User: Here is a nanobody design against the bacterial endoribonuclease HigB.

Target: MIKTFRHKGLETFFRTGSKAGIQPSHAGKLRILLTALDNAKRPDDMNAPSWKLHGLAGDHSGHYAVRVTGNWRMTFTFEGKDAVLVNYQDYH

Starting binder: QLQLVESGGGLVQAGGSMRLSCAASGSISGYDYGWHRQAPGKQRELVAAIDDEYTTYDDSVKGRFTISRDNTKNTVYLQMNSLKVEDTAVYYCARSRLGSIRPDYWGQGTQVTVSS

Predicted structure:
């Protein structure tokens, strides 16, 4: 299950469907990704080919990213079977 | 208490078509509806969703599946064309409250089996 977010706009979208804190054009993809992440029990459950799942390096070791669109990513890590620190950001 | 009943599943050859129906026991207007699927050994995944204005599709089904609804019959549909063996799963209809990602009601599921 998803337990915590680092991105307030994404959290509000997950809880209420409000697009005010996200790019509205990403809403469909974010719904697909958030539904999968909420069902996931481990990072490998996010391994759909088009999502480009990959581990992050350095200070974010143990975190993972999936592609939203273009340079935008949804990132997360796991504590046990729960997804935590879910973020959403533009990677240049 | 809302009830959702899926129908239309079965066996189909690869390349074939199938239409699933989700009959709701109450009004569907003002809610989000989604079709989810679960293949053996895999987690359940959202493949298509519809609200009052917009549709959304997973990349794996875009161009092949179409979600639609008929508010007068309180029914949500999934038209599945160009079926692949990978589409084999139990398909569930689900309702979400306005904008919520987490569904509050689920159907029983209908099996779709795509043979090569």

How does it sit?

Advisor: Its CDRs and part of its framework lie against a mostly helical surface. CDR3 reaches target F14 and D38, while CDR1, CDR2 and framework L46 gather around target R31 and I32. Numbering is sequential along each chain. Every structure and effect here is predicted, with no binding measurements involved. Each design is compared with the reference, the best design so far.

User: Binder I101 in CDR3 touches target F14, R31, L34 and T35. What does I101→P do?

Advisor: It is predicted to weaken binding. Proline keeps only the contact with target F14, probably because its ring cannot reach across the patch.

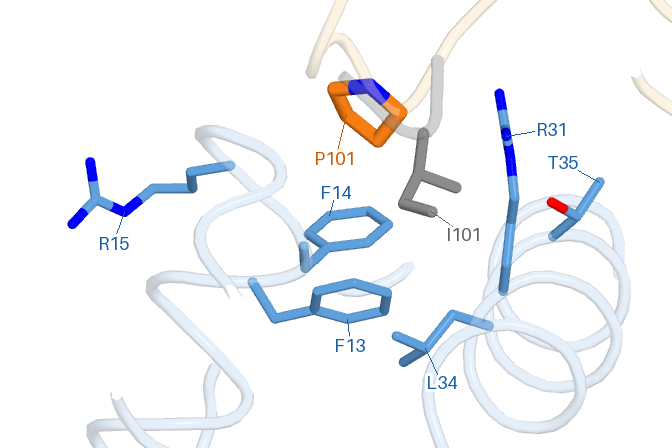
I101→P near target F14, R31, L34 and T35, with the old side chain gray, the new one orange and target residues blue. Each close-up shows one of several predicted models, with close polar atoms joined by dashes; only those that persist from model to model count as bonds in the text.

User: Binder R102, also in CDR3, lies against target F14 and D38, forms a salt bridge with D38 and hydrogen-bonds to the I2 backbone. What about R102→V?

Advisor: Binding is predicted to weaken greatly. Valine makes no lasting target contact, apparently lacking both reach and charge. Binder I101 also shifts, gaining target F13 and losing T35.

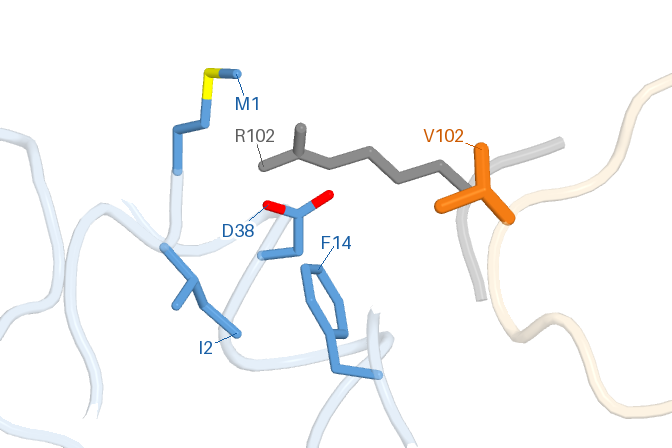
R102→V beside target I2, F14 and D38.

User: And I101→G, removing the side chain that touches target F14, R31, L34 and T35?

Advisor: This is predicted to weaken binding. Glycine makes only a backbone hydrogen bond with target F14, and binder G99 loses its bond to target G17. The missing nonpolar packing is the likely cost.

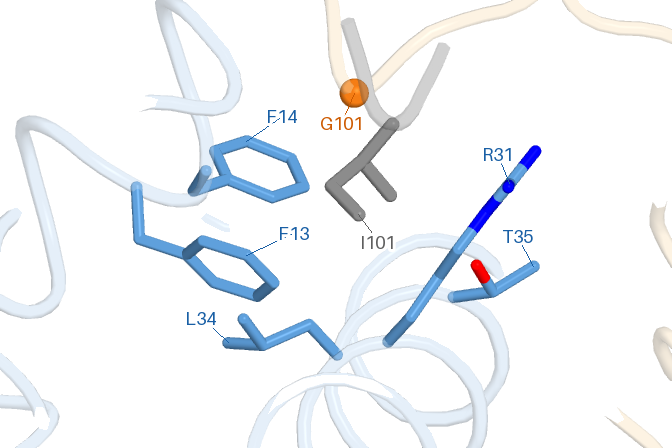
I101→G with target F14, R31, L34 and T35.

User: In CDR2, T56 rests on target G28 and I32. How does T56→D fare?

Advisor: The change is predicted to weaken binding. Aspartate keeps target G28 but loses I32, whose hydrocarbon side chain probably suits threonine's methyl group better than a carboxylate.

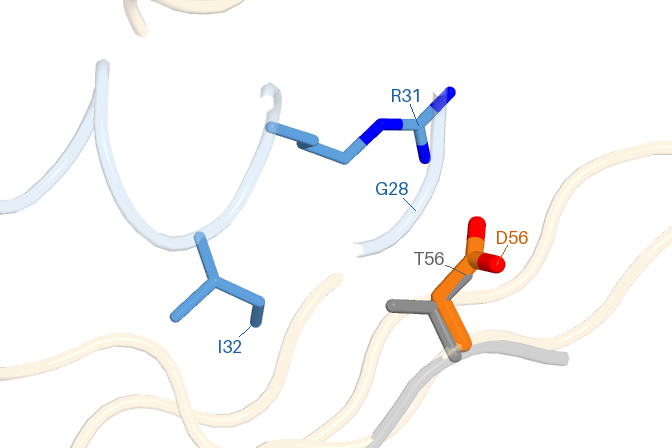
T56→D near target G28, R31 and I32.

User: What if R102→Y replaces the arginine that meets target I2, F14 and D38?

Advisor: Tyrosine is predicted to weaken binding sharply. The complex has no reliable modelled arrangement, so blaming the missing positive charge is only an inference.

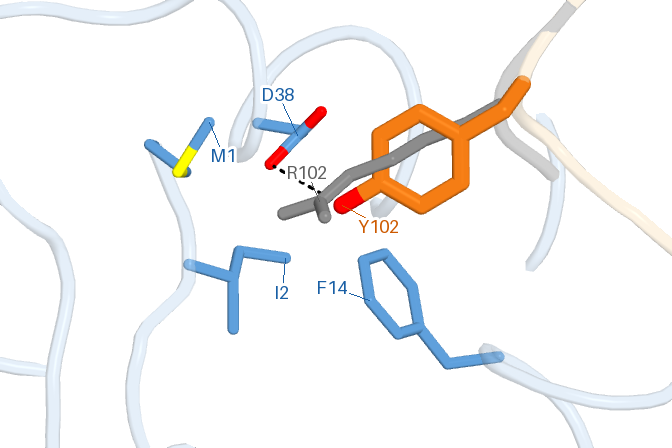
R102→Y with target I2, F14 and D38.

User: And R102→F, starting from those same contacts?

Advisor: It too is predicted to weaken binding greatly. Phenylalanine still touches target F14 and D38, but forms neither the salt bridge nor the bond to I2. This suggests that filling the space cannot replace arginine's polar interactions.

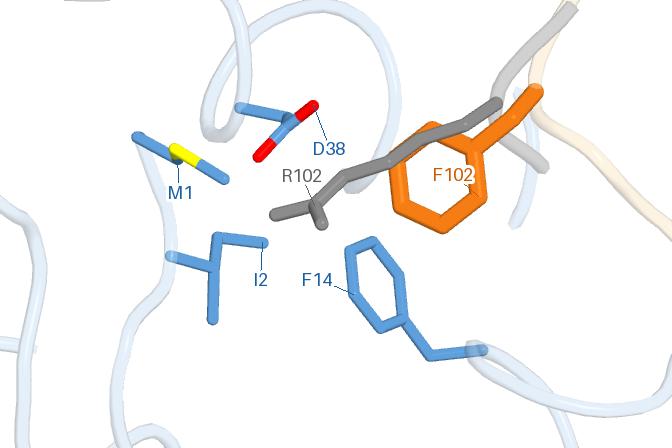
R102→F alongside target I2, F14 and D38.

User: G99 in CDR3 shares a backbone hydrogen bond with target G17. What happens with G99→L?

Advisor: Leucine is predicted to weaken binding. It keeps the bond and leans on target G17, but packing is lost between binder D32 and target R31, binder I101 and target T35, and binder R102 and target D38. Its branched bulk may displace the surrounding interface.

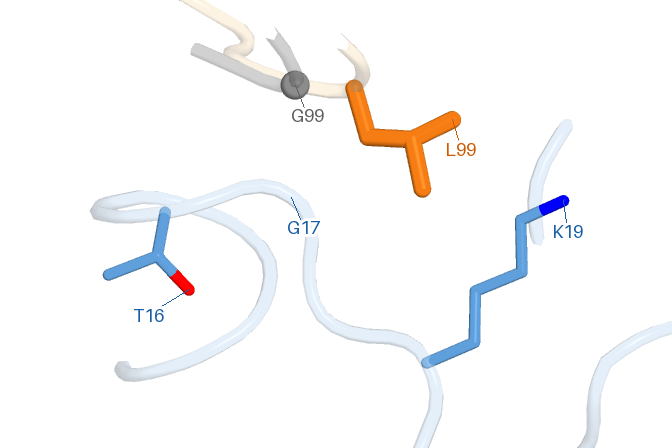
G99→L near target T16, G17 and K19.

User: What about G99→K, at that same glycine bonded to target G17?

Advisor: This is predicted to strengthen binding, and the design becomes the reference. The backbone bond stays, while binder I101 gains target F13 and binder R102 gains target M1. Lysine's side chain adds no contact, so the cause is unclear. A flexible, charged chain may be easier to accommodate here than leucine.

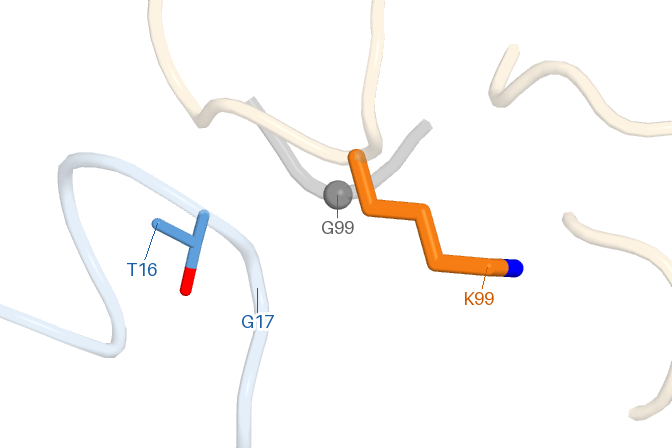
G99→K beside target T16 and G17.

User: In that reference, D32 in CDR1 forms a salt bridge with target R31. What does D32→Q do?

Advisor: It is predicted to strengthen binding greatly, so the reference now carries G99→K and D32→Q. Glutamine hydrogen-bonds to target R31 and lies against it. Binder Y54 also bonds to that arginine and settles onto target A27 and G28, although binder A49 loses target R31 and binder K99 loses its bond to target G17. The longer, neutral amide may allow an arrangement that recruits CDR2 and outweighs the salt bridge.

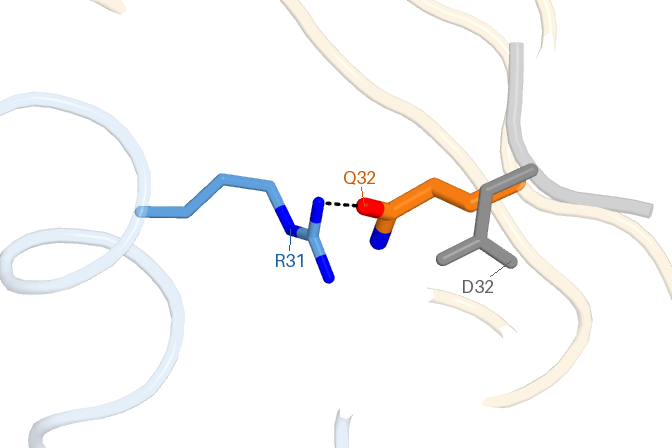
D32→Q next to target R31.

User: With binder Q32 touching and hydrogen-bonding to target R31, how does Q32→W fare?

Advisor: Binding is predicted to weaken severely. No dependable placement emerges, but the large indole plausibly crowds target R31, and it lacks glutamine's oxygen for accepting a hydrogen bond.

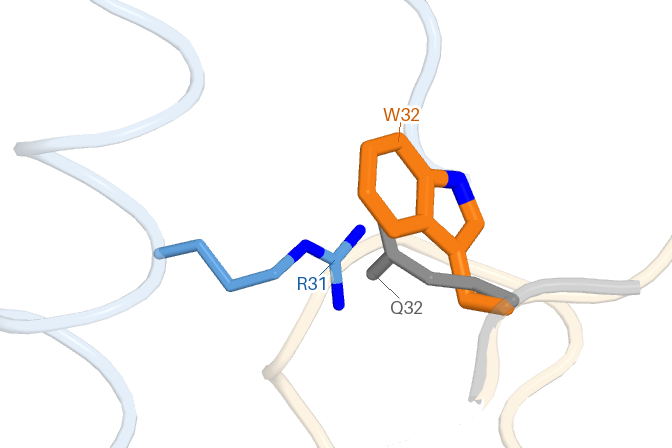
Q32→W, laid onto the earlier design's pose, beside target R31.

User: Binder T56 now touches target G28 and I32 and hydrogen-bonds to the G28 backbone. What about T56→I?

Advisor: Isoleucine is predicted to weaken binding. It touches target G28, R31 and I32, but the hydrogen bond disappears and binder Y54 slips off target A27 and G28. Threonine seems to suit this spot by combining a hydroxyl with a small nonpolar surface.

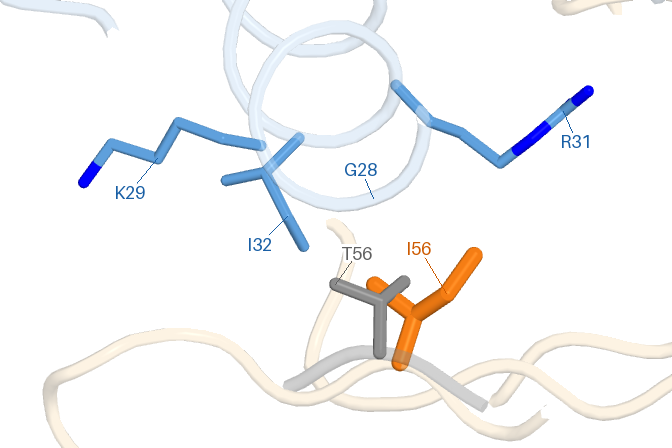
T56→I among target G28, K29, R31 and I32.

User: Binder I101 now touches target F13, F14, R31, L34 and T35, with a backbone bond to F14. What does I101→P do in this reference?

Advisor: Here it is predicted to weaken binding greatly, leaving the binder's position uncertain. Proline has no backbone NH and restricts loop shape, so it may disturb both bonding and packing.

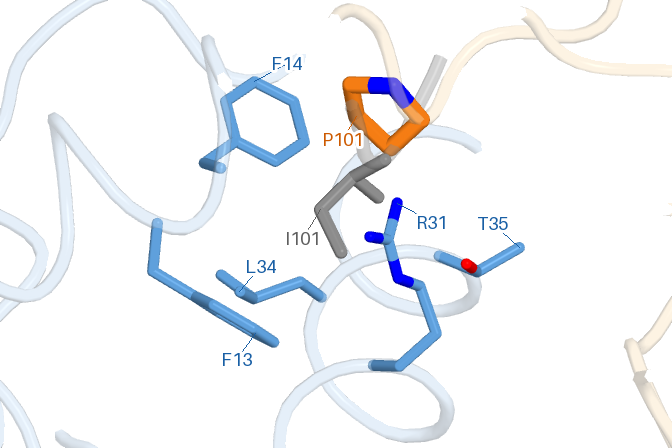
I101→P with target F13, F14, R31, L34 and T35.

User: And I101→V, on that same patch?

Advisor: Binding is predicted to stay about the same, and the reference keeps isoleucine. Valine loses target R31 but retains F13, F14, L34, T35 and the backbone bond. A smaller branched hydrocarbon apparently covers enough of the patch.

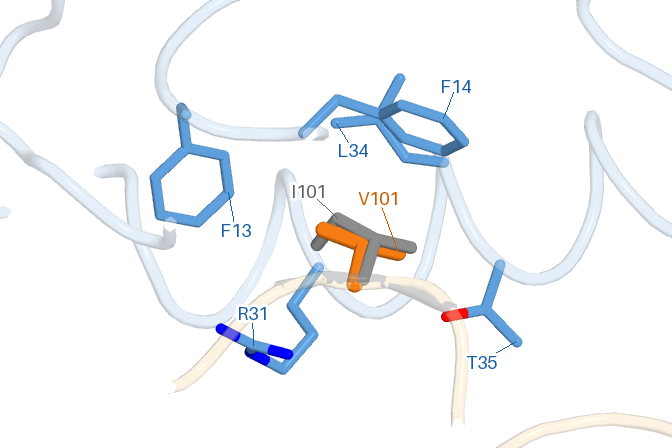
I101→V amid target F13, F14, R31, L34 and T35.

User: What if I101→Y replaces that isoleucine between target F14 and L34?

Advisor: Tyrosine is predicted to weaken binding sharply. There is no trustworthy pose to read contacts from, though its ring may simply be too large for the space.

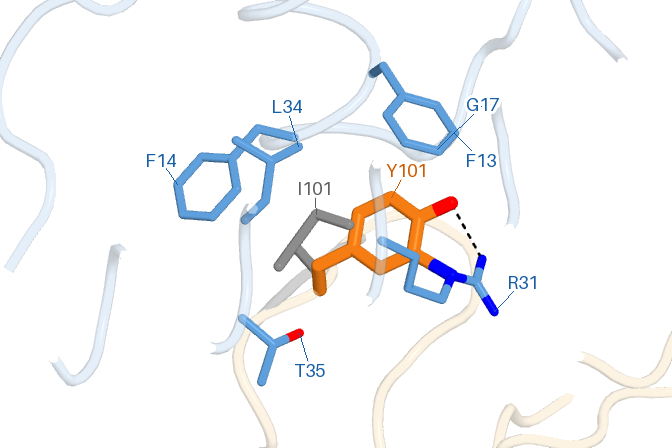
I101→Y near target F13, F14, R31, L34 and T35.

User: S100 in CDR3 touches target R15, and its backbone hydrogen-bonds to target R31. How about S100→M?

Advisor: The change is predicted to weaken binding. Methionine keeps the backbone bond but touches target T16 instead of R15. A small polar residue may fit better, though this swap does not clearly explain the loss.

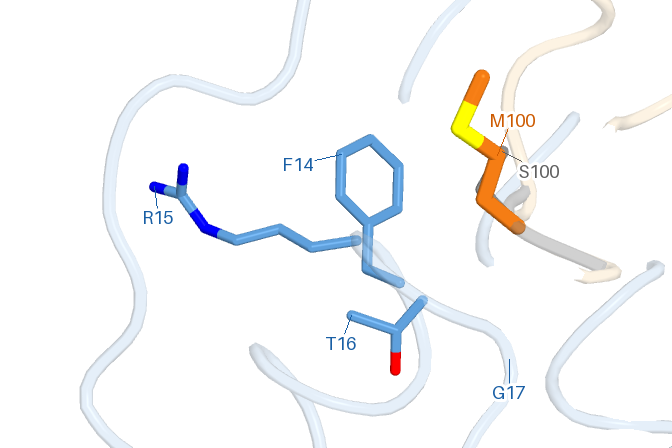
S100→M beside target F14, R15, T16 and G17.

User: Binder R102 still meets target I2, F14 and D38. What does R102→A do?

Advisor: It is predicted to weaken binding greatly. The modelled complex is too uncertain to interpret, but a methyl group presumably cannot replace arginine's reach or charge.

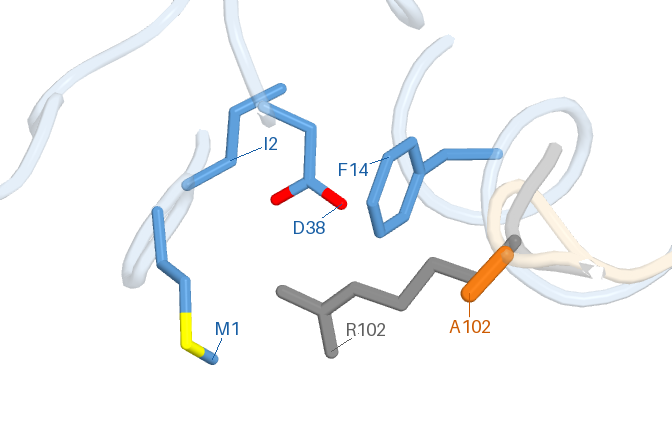
R102→A, laid onto the earlier design's pose, with target I2, F14 and D38.

User: And R102→Y in this reference, from those same contacts?

Advisor: Again, binding is predicted to weaken severely, with no settled arrangement. The changes at binder positions 32 and 99 do not appear to make the arginine dispensable.

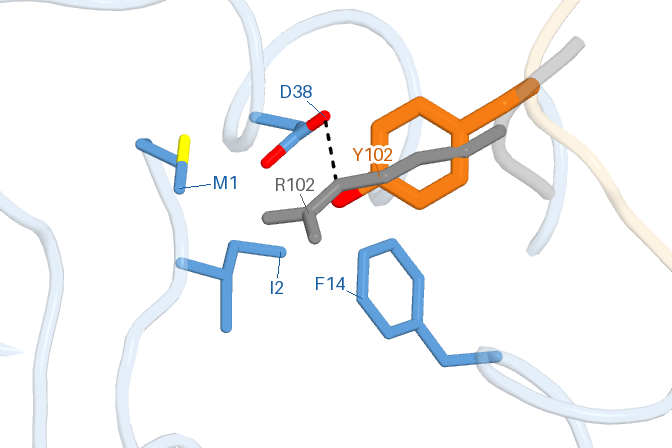
R102→Y near target M1, I2, F14 and D38.

User: Which design is best overall?

Advisor: The one carrying G99→K and D32→Q, which together are predicted to strengthen binding greatly over the start.

Final binder: QLQLVESGGGLVQAGGSMRLSCAASGSISGYQYGWHRQAPGKQRELVAAIDDEYTTYDDSVKGRFTISRDNTKNTVYLQMNSLKVEDTAVYYCARSRLKSIRPDYWGQGTQVTVSS

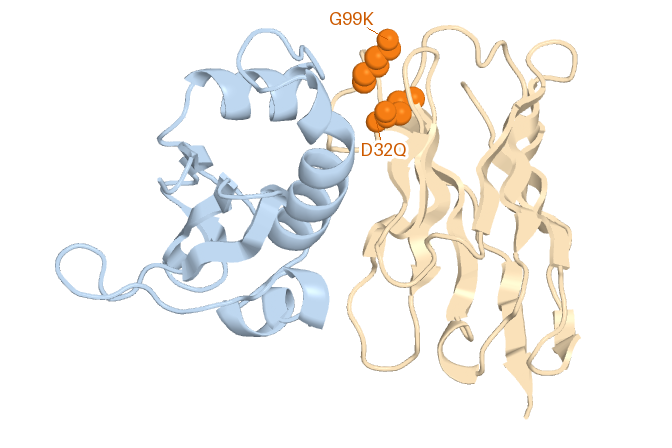
The whole final complex, with the target pale blue, the binder pale orange and the side chains from D32→Q and G99→K as orange spheres.

User: What does this target want from a binder?

Advisor: The predictions favor arginine at binder 102, linking target D38 and the I2 backbone, and isoleucine or valine at binder 101, covering target F13, F14, L34 and T35. Around target G28, R31 and I32, they favor glutamine at binder 32 and threonine at 56, supported by binder Y54. Lysine is preferred to glycine or leucine at binder 99, and serine to methionine at 100. Framework Q43, R44, L46 and D59 also contact the target, but their preferences are untested.

On the binder, the predictions argue against uncharged replacements at 102; glycine, proline or tyrosine at 101; tryptophan at 32; and aspartate or isoleucine at 56.